The target was a UPAR/Ly6 domain of the urokinase plasminogen activator surface receptor from Chlorocebus aethiops. The site lay across a face of beta strands and the adjoining loops, with hydrophobic side chains in the middle and charged ones around the rim. The binder was an antibody Fv.

Target sequence: LRCMQCKSNGDCRVEECALGQDLCRTTIVRMWEEGEELELVEKSCTHSEKTNRTMSYRTGLKITSLTEVVCGLDLCNQGNSGRAVTFSRSRY

Starting Fv: VH: EVQLVQSGAEVKKPGSSVKVSCKASGYSFDVHWIHWVRQAPGQGLEWIGEILPVIDFAQYNQKFKDRATLTVDKSTSTAYMELSSLRSEDTAVYYCARLEFDEDTDSLQNIWGQGTLVTVSS VL: DIQMTQSPSSVSASVGDRVTITCKASQGIDNSLAWYQQKPGKSPKLLIYAADKLASGVPSRFSDSGSGTDFTLTISSLQPEDFATYFCQQSLRLPYTFGGGTKVEIK

Folding the sequences together gives this model.
């Protein structure tokens, strides 16, 4: 299985998954802080046990939300969704 | 049981660096912020920064931004704080902590490590 | 940065006394205030968060009043186990900041 591997800074490469890594993941973290929005995205191969997850929490004016999506097809986590941006008013 | 267990006390010379570890257990390490706070002898607490392990993203108090580095090792559920160019004023107990105040968190709102004394002297 | 000014720096009191500790923020922090208890050689323990909510397992003799910039921690009837230093913390904006602490001594 091949997956996109992307660091939160936007640097991406194709990753050949190790044995036992049968899924690709996309993890999107959105943060709201002092009138600014920041969206960071990480992608990689992941273990077959991983499932989709969503959570959010607040500390003061800082809101953090996390969405993680997994898929099982070759390069299925490619695309521009969840690319890291600074100062974004993305859908949430 | 949620725990944060820190590395042992260190004695350092001015100009050197220190790296303090914080091993987490009993919760999903990757999706919770880890904060670092220090307390100089007889002084109040001072926030150094925070890191979110899942995306390896750190934010820093501007006072420490040029000297502090926060990192994580997700495979061992361990957070690290490194402070460089040490001075005598950096003598303090360094804490890692979860500083969450969400009512939806089960029985745990706020968890601190036991602290790591770092002494900087000639 | 939001400065947190705490007073008094120490208080000496007897078991059963009512103890009050004040915390003032240099700008409005709404209800984003926490109080911690710290005993010698121990890490801080959360007492109160969101200005008026007791953390799990904290006795009801601890309370807070105030909002905005002026906050008061009250211990309604001081117990021997309440000997400690107390800190306020604002959690509205980074960097998080703490009061200088109030040492409560039991006579």
């Amino acid at each position: 299985l091949r997956c996109m591997q992307c660091k939160s800074n936007g640097d991406c490469r194709v990753e050949e998954c190790a044995l036992g890594q049968d899924l690709c993941r996309t993890t999107i973290v959105r943060m709201w802080e002092e009138g600014e929005e920041l969206e960071l995205v990480e992608k990689s191969c992941t273990h077959s046990e991983k499932t989709n997850r969503t959570m959010s929490y607040r500390t003061g004016l800082k809101i953090t939300s996390l969405t993680e999506v997994v898929c099982g097809l070759d390069l299925c986590n490619q695309g521009n969704s969840g690319r890291a941006v600074t100062f974004s008013r993305s859908r949430y | 049981e949620v725990q944060l267990v820190q590395s042992g006390a260190e004695v350092k010379k001015p100009g050197s660096s220190v790296k303090v570890s914080c091993k987490a257990s009993g919760y999903s390490f990757d999706v919770h912020w880890i904060h670092w706070v220090r307390q100089a002898p007889g002084q109040g607490l001072e926030w150094i920064g925070e890191i979110l392990p899942v995306i390896d993203f750190a934010q820093y108090n501007q006072k420490f931004k040029d000297r502090a580095t926060l990192t994580v090792d997700k495979s061992t559920s361990t957070a690290y704080m490194e402070l460089s160019s040490l001075r005598s004023e950096d003598t303090a107990v360094y804490y890692c902590a979860r500083l969450e105040f969400d009512e939806d968190t089960d029985s745990l709102q706020n968890i601190w490590g036991q602290g790591t004394l770092v002494t900087v002297s000639s | 940065d939001i400065q947190m000014t705490q007073s008094p720096s120490s208080v000496s009191a007897s078991v059963g006394d009512r103890v009050t500790i004040t915390c003032k923020a240099s700008q409005g922090i709404d209800n984003s205030l926490a109080w911690y208890q710290q005993k010698p050689g121990k890490s801080p323990k959360l007492l109160i968060y969101a200005a008026d909510k007791l953390a799990s397992g904290v006795p009801s003799r601890f309370s807070d009043s105030g909002s905005g910039t002026d906050f008061t921690l009250t211990i309604s009837s001081l117990q021997p186990e309440d000997f400690a230093t107390y800190f306020c913390q604002q959690s509205l904006r980074l960097p998080y900041t703490f009061g200088g602490g109030t040492k409560v001594e039991i006579k």

All structures were computed, and every statement about binding rests on a prediction for the interface, not on a measurement. Numbering is sequential along each chain and follows no antibody scheme. Antibody residues are marked heavy or light, and unmarked residues belong to the target.

In the starting model, the first two heavy-chain binding loops covered the strands, while the third light-chain loop met Glu34 and the stretch from Thr59 to Leu61. Each candidate was made from, and compared with, the best design up to that point, called the parent sequence.

## Candidate 1

The substitutions were heavy Trp33 to Met and heavy Leu52 to Phe. The tryptophan had lain against Met31, Tyr57 and Lys62 and hydrogen-bonded to Thr64, while the leucine touched Val29. The pair was predicted to be neutral and was not kept. Methionine only grazed the target, but phenylalanine extended to Met31 and Thr64, perhaps making up for the missing indole.

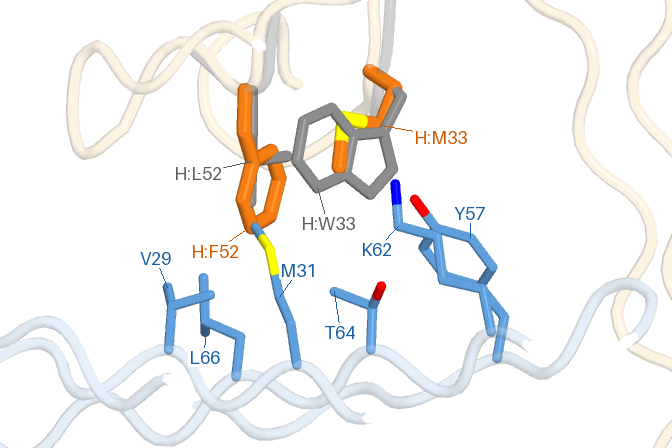
Heavy Trp33 to Met and heavy Leu52 to Phe near Val29, Met31 and Thr64, with old side chains gray, new ones orange and target residues blue. These views use one predicted model apiece and draw its polar contacts as dashes; some don't hold up in repeat predictions, and the text doesn't count them.

## Candidate 2

Heavy Val31 to Phe changed a contact with Met55 and Leu66, and heavy Phe57 to Tyr changed the ring over Met31, Leu38 and Leu40. Together they were expected to make little difference. Phenylalanine additionally reached Arg53 and Glu68, and tyrosine covered the same patch as before. Heavy Asp30 lost its salt bridge to Arg53, which may have offset the extra packing.

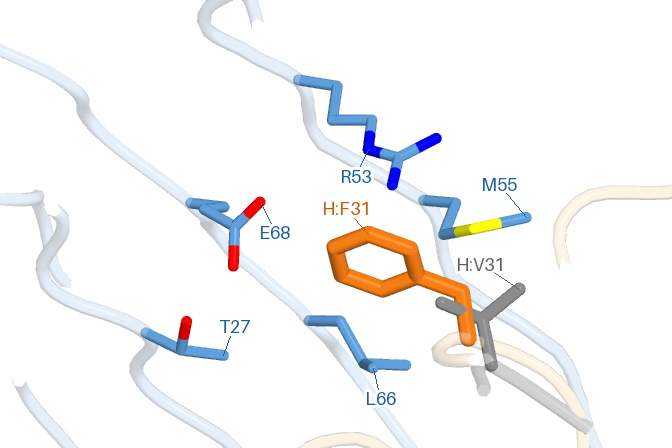
Heavy Val31 to Phe beside Arg53, Met55, Leu66 and Glu68.

## Candidate 3

Heavy Trp33 to Asp replaced the ring among Met31, Tyr57 and Lys62, and heavy Val54 to Glu replaced a contact with Leu66. This was predicted to be strongly deleterious. The complex could not be modelled reliably, so the new contacts were unknown. Burying two carboxylates against a partly hydrophobic surface was a plausible cost.

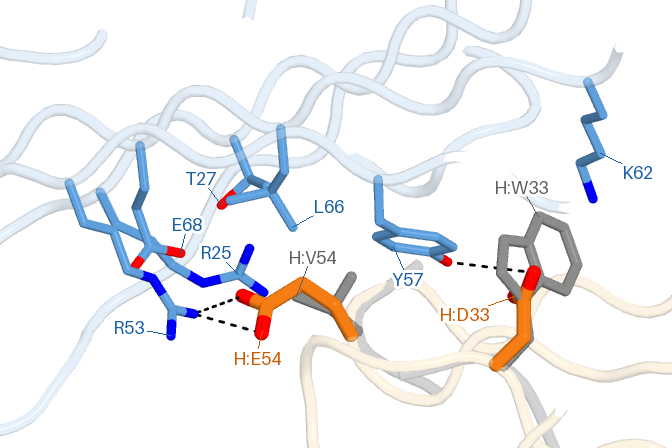
Heavy Trp33 to Asp and heavy Val54 to Glu, with Tyr57, Lys62, Leu66 and Glu68.

## Candidate 4

This candidate combined heavy Trp33 to Asn, heavy Ile55 to Met, heavy Leu99 to Asn and light Arg93 to Asn. The tryptophan had bonded to Thr64, and the isoleucine had covered Val29, Leu40 and Glu42. The leucine had brushed Thr59, and the arginine had paired with Glu34. The set was expected to hurt badly. No dependable binding geometry emerged. As in candidate 3, a small polar residue had replaced the tryptophan, though any of the four changes could have contributed.

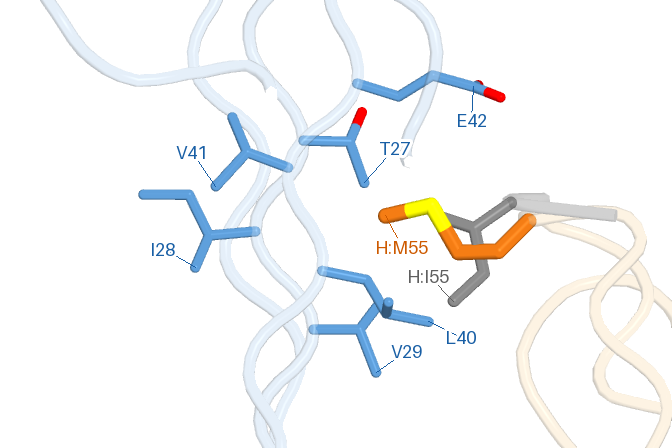
Heavy Ile55 to Met near Val29, Leu40 and Glu42.

## Candidate 5

The heavy chain received Val31 to Phe, Val54 to Gln, Ile55 to Val and Ser107 to Asp. Both original valines had touched Leu66, the isoleucine had rested on Val29, Leu40 and Glu42, and the serine had no consistent partner. The predicted effect was neutral, leaving the parent sequence in place. Glutamine hydrogen-bonded to Thr27 and Glu68, and the new aspartate paired with Arg53. Heavy Asp30 gave up that same arginine, so some of the gain was probably just an exchange.

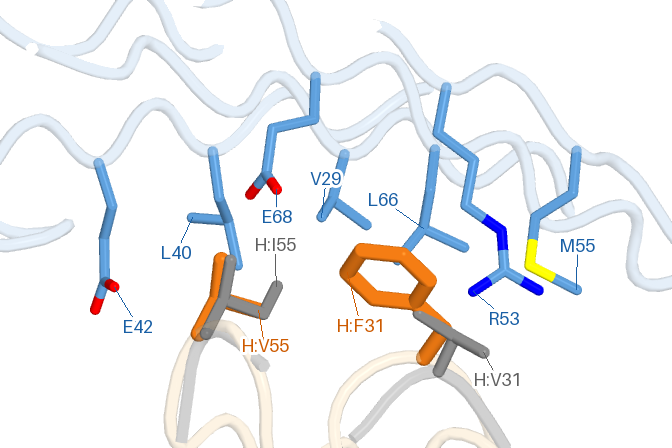
Heavy Val31 to Phe and heavy Ile55 to Val, with Val29, Leu40, Met55 and Leu66.

## Candidate 6

Heavy Phe57 to Tyr, over Met31, Leu38 and Leu40, came with light Tyr96 to Trp, against Thr59. The pair was predicted to be strongly beneficial, and this candidate became the parent sequence. Both rings retained their partners. Elsewhere, heavy His32 gained a hydrogen bond to Tyr57, and heavy Asp30 switched from Arg53 to Arg25. The Fv may have settled differently, but the local contacts did not explain so large a gain.

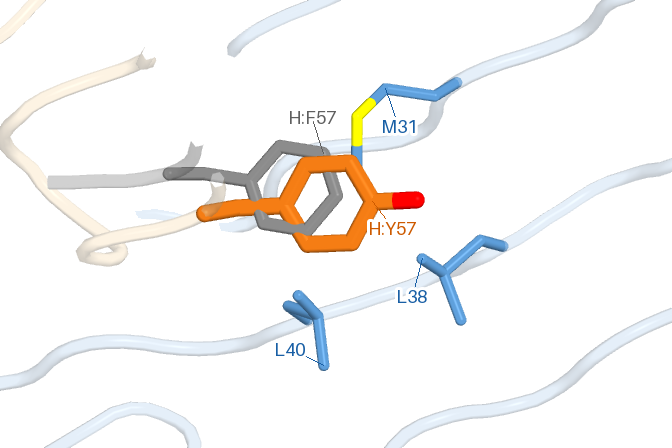
Heavy Phe57 to Tyr against Met31, Leu38 and Leu40.

## Candidate 7

Heavy Glu100 to Gln altered a residue lying on Tyr57, and light Ser91 to Tyr altered one with a backbone hydrogen bond to Gly60. The combination was expected neither to help nor to hurt and was set aside. Glutamine stayed on Tyr57 and bonded to Thr59. Tyrosine traded the Gly60 bond for packing against Thr59, and the gains and losses apparently balanced.

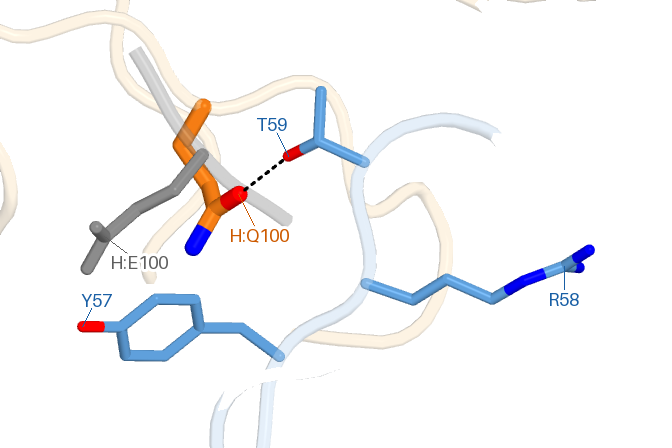
Heavy Glu100 to Gln beside Tyr57, Arg58 and Thr59.

## Candidate 8

Heavy Glu100 to Ile, at the Tyr57 contact, was paired with light Leu92 to His, where both side chain and backbone met Leu61. The prediction was deleterious. Histidine preserved both interactions, but isoleucine made no lasting contact, and the hydrogen bonds from heavy His32 to Tyr57 and heavy Trp33 to Thr64 disappeared. Disturbance on the heavy-chain side therefore seemed the likelier cause.

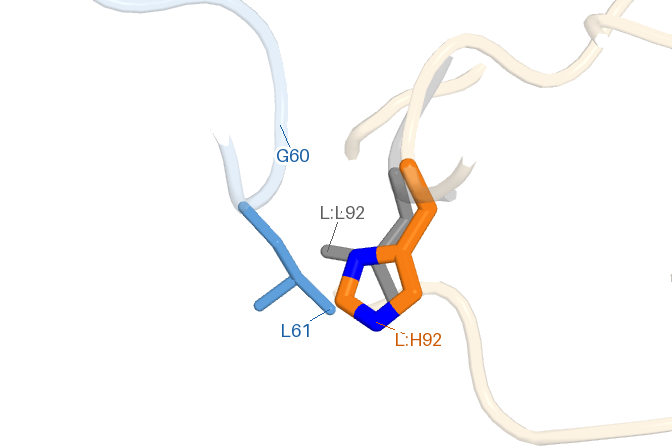
Light Leu92 to His next to Gly60 and Leu61.

## Candidate 9

Heavy Val31 to Met, over Met55 and Leu66, accompanied light Leu92 to Gln, light Arg93 to Tyr and light Trp96 to Gly. Those light residues had engaged Leu61, Glu34 and Thr59, respectively. The four were expected to hurt severely. Methionine added contact with Arg53, but the light chain lost its backbone bond to Leu61, its salt bridge to Glu34 and its ring on Thr59. Stripping so much from one loop probably loosened its hold.

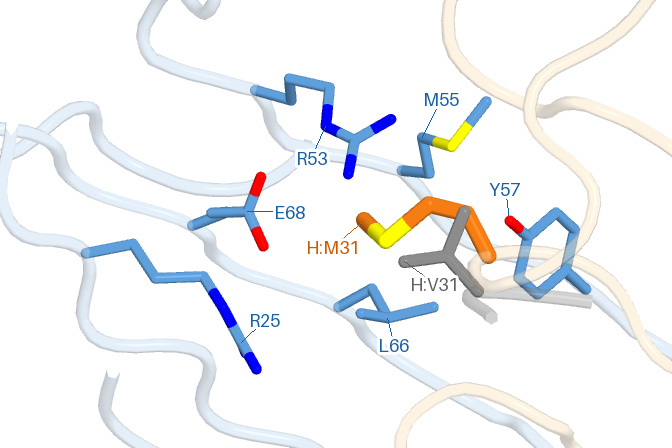
Heavy Val31 to Met among Arg53, Met55, Tyr57 and Leu66.

## Candidate 10

Heavy Gln59 to Tyr and light Ser91 to Gln replaced residues that had hydrogen-bonded to Lys62 and Gly60, respectively. They were predicted to be neutral and were not carried forward. Tyrosine leaned on Met31 and Lys62, while the new glutamine hardly reached Gly60. Added packing may have compensated for the lost bonds.

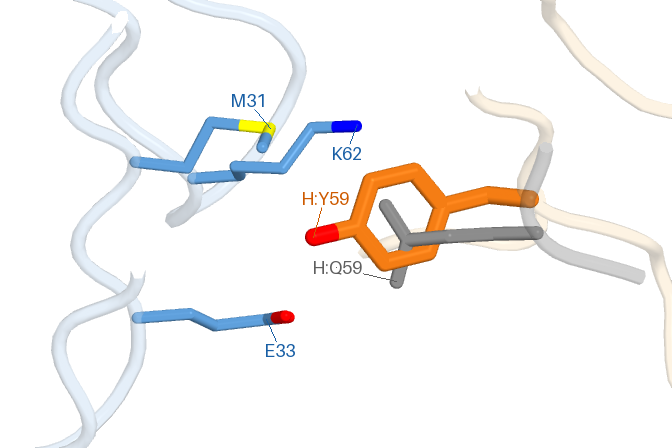
Heavy Gln59 to Tyr with Met31, Glu33 and Lys62.

## Candidate 11

The substitutions were heavy Trp33 to Phe, heavy Ile55 to Val, heavy Tyr57 to Phe and light Ser91 to Tyr. The tryptophan had touched Met31, Lys62 and Thr64, and the isoleucine Ser8, Val29 and Leu40. The tyrosine had covered the Leu38 patch, and the serine had bonded to Gly60. The set was expected to help slightly, and all four entered the parent sequence.

Heavy Phe33 packed only against Thr64, heavy Val55 and heavy Phe57 kept the existing contacts, and light Tyr91 settled on Thr59. A smaller aromatic ring apparently sufficed at heavy position 33, but the contacts gave no clear reason for the small gain.

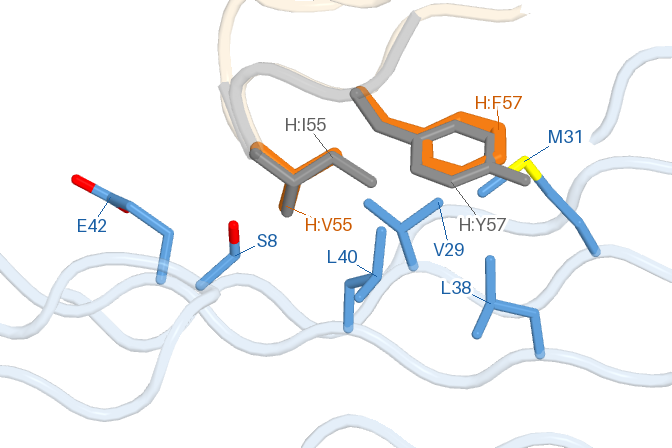
Heavy Ile55 to Val and heavy Tyr57 to Phe near Ser8, Val29, Met31, Leu38 and Leu40.

## Candidate 12

Heavy Asp102 to Thr changed a residue bonded to the backbone of Arg58. Light Arg93 to Ile changed one that paired with Glu34 and lay along Leu61. This candidate was predicted to be deleterious. Threonine scarcely met Arg58, and isoleucine retained only Leu61. The loss of either polar interaction, or both, could account for the result.

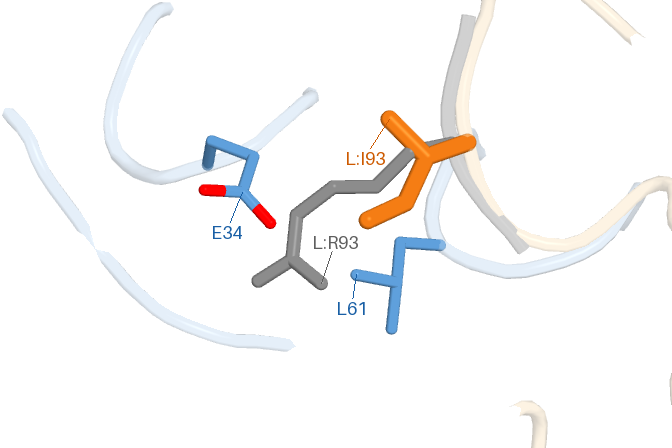
Light Arg93 to Ile beside Glu34 and Leu61.

## Candidate 13

Heavy Val55 to Leu, against Ser8, Val29 and Leu40, was combined with light Leu94 to Val, at the fringe of Glu33 and Lys62. These changes were expected to hurt. The new leucine had the same partners and the new valine remained peripheral, but heavy His32 left Tyr57 and heavy Phe33 left Thr64. Leucine branches farther from the backbone than valine and may have shifted the fit.

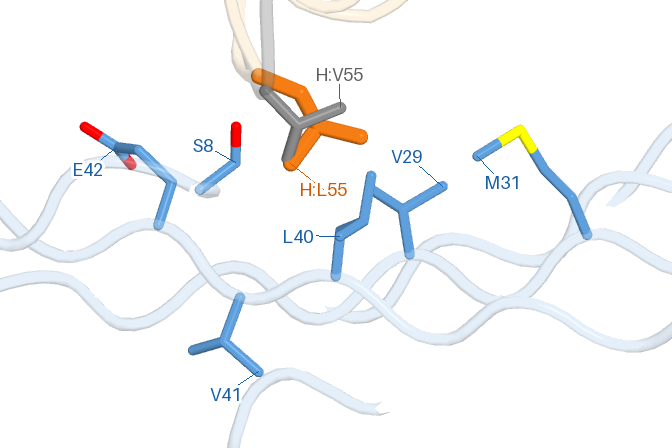
Heavy Val55 to Leu with Ser8, Val29 and Leu40.

## Candidate 14

Heavy Ser28 to Asp and light Leu94 to Lys placed charges at the rim. The serine had only skimmed Arg53, as the leucine had Glu33 and Lys62. Predicted to be beneficial, both were taken into the parent sequence. Aspartate formed salt bridges with Lys50 and Arg53, and lysine formed one with Glu33. These attractions presumably outweighed the like charges nearby, Glu68 for the aspartate and Lys62 for the lysine.

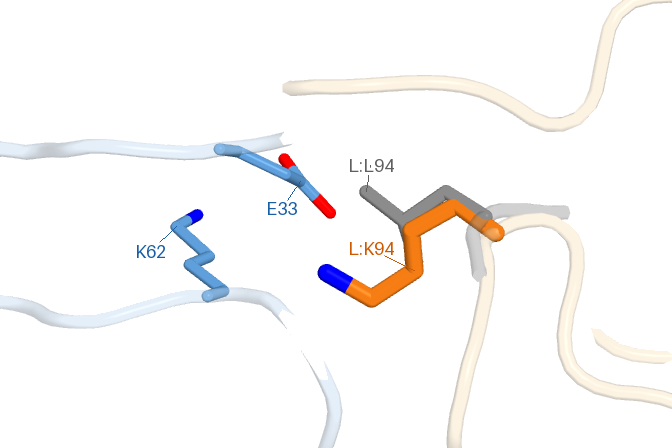
Light Leu94 to Lys near Glu33 and Lys62.

## Candidate 15

Heavy Val54 to Glu and heavy Val55 to Met replaced neighbours that had rested on Thr27 and Glu42, and on Ser8, Val29 and Leu40, respectively. A strongly deleterious effect was predicted. Glutamate paired with Arg25 and bonded to Thr27 but sat close to Glu68, and heavy Asp30 lost its own bridge to Arg25. Methionine spread across the strands without the backbone bond to Ser8. Repulsion and crowding may have cost more than the new contacts returned.

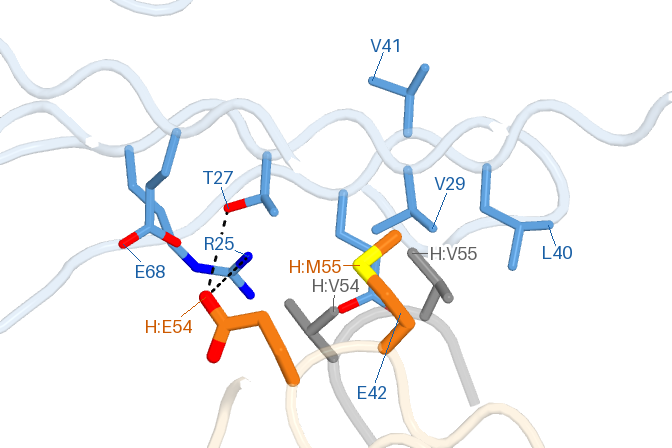
Heavy Val54 to Glu and heavy Val55 to Met, with Arg25, Thr27, Val29, Leu40 and Glu68.

## Candidate 16

Heavy Phe33 to Tyr added a hydroxyl to the ring on Thr64, and light Arg93 to Asn shortened the partner of Glu34 and Leu61. The pair was expected to hurt. Tyrosine hydrogen-bonded to Lys62 and Thr64, while asparagine held Glu34 through a hydrogen bond in place of the salt bridge. Burying the hydroxyl or removing the charge could have been responsible.

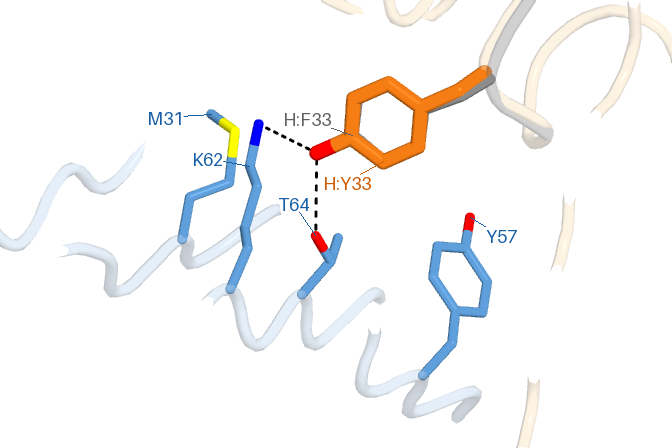
Heavy Phe33 to Tyr among Met31, Tyr57, Lys62 and Thr64.

## Candidate 17

Heavy Glu50 to Tyr, light Arg93 to His and light Lys94 to Tyr replaced the salt-bridge partners of Lys62, Glu34 and Glu33, respectively. Heavy Phe101 to His changed a marginal contact with Thr59. The combination was predicted to be slightly deleterious. Hydrogen bonds to Lys62 and Glu34 stood in for the bridges there, light Tyr94 lay against Lys62, and heavy His101 engaged Arg58. These replacements probably cushioned the loss of charge pairing.

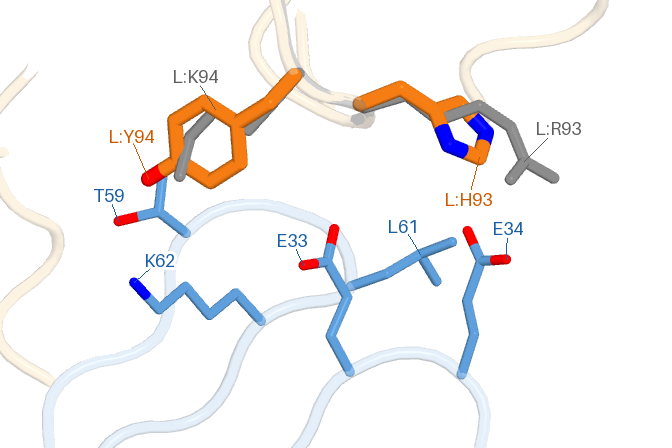
Light Arg93 to His and light Lys94 to Tyr near Glu33, Glu34, Leu61 and Lys62.

## Candidate 18

Light Arg93 to Asn, at Glu34 and Leu61, was joined by light Trp96 to Tyr, at Thr59. No appreciable change was expected, and the parent sequence stood. Asparagine hydrogen-bonded to Glu34, tyrosine stayed on Thr59, and heavy Asp102 gained a salt bridge to Arg58. This tolerance hinted that heavy Tyr33 had been the larger problem in candidate 16. It also cautioned against crediting light Trp96 alone for candidate 6.

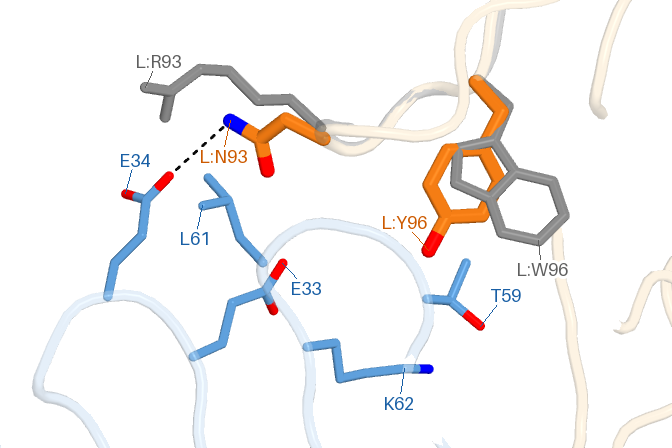
Light Arg93 to Asn and light Trp96 to Tyr with Glu34, Thr59 and Leu61.

## The resulting design

Candidate 14 was the best overall and was predicted to bind far better than the start. It carried heavy Ser28 to Asp, Trp33 to Phe and Ile55 to Val, together with light Ser91 to Tyr, Leu94 to Lys and Tyr96 to Trp.

Final Fv: VH: EVQLVQSGAEVKKPGSSVKVSCKASGYDFDVHFIHWVRQAPGQGLEWIGEILPVVDFAQYNQKFKDRATLTVDKSTSTAYMELSSLRSEDTAVYYCARLEFDEDTDSLQNIWGQGTLVTVSS VL: DIQMTQSPSSVSASVGDRVTITCKASQGIDNSLAWYQQKPGKSPKLLIYAADKLASGVPSRFSDSGSGTDFTLTISSLQPEDFATYFCQQYLRKPWTFGGGTKVEIK

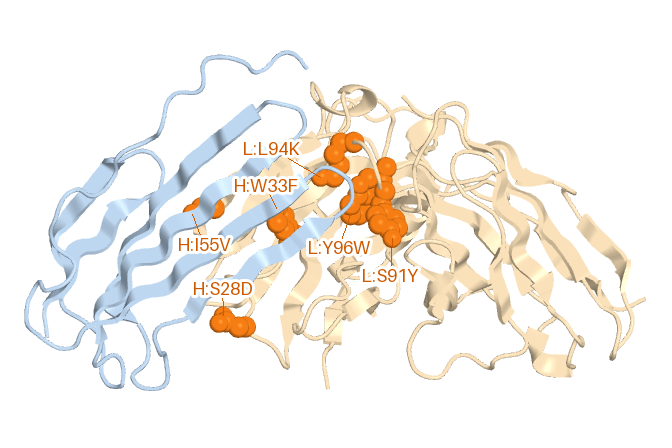
The whole final complex, with the target pale blue, the binder pale orange and side chains that differ from the start as orange spheres.

## What the target wants

Because substitutions were always made in groups, preferences at single positions remained inferences. Over the strands, the predictions favored hydrophobic side chains of fitting size. That meant Phe or Trp at heavy 33 against Thr64, Val or Ile at heavy 55 against Val29 and Leu40, and Phe or Tyr at heavy 57 over Met31, Leu38 and Leu40. Valine sufficed at heavy 31 and 54. Around Thr59 and Leu61, they favored an aromatic ring at light 96 and an intact backbone bond from light 92.

At the rim, they favored complementary charges, with heavy Asp28 facing Lys50 and Arg53, heavy Glu50 facing Lys62, and light Lys94 facing Glu33. Heavy Asp102 suited the Arg58 backbone, and light 93 did best with arginine or another polar partner for Glu34.

The changes to avoid were those seen in the poorest predictions: small polar residues at heavy 33, glutamate at heavy 54, methionine at heavy 55 and glycine at light 96. Tyrosine at heavy 33 and leucine at heavy 55 were milder suspects.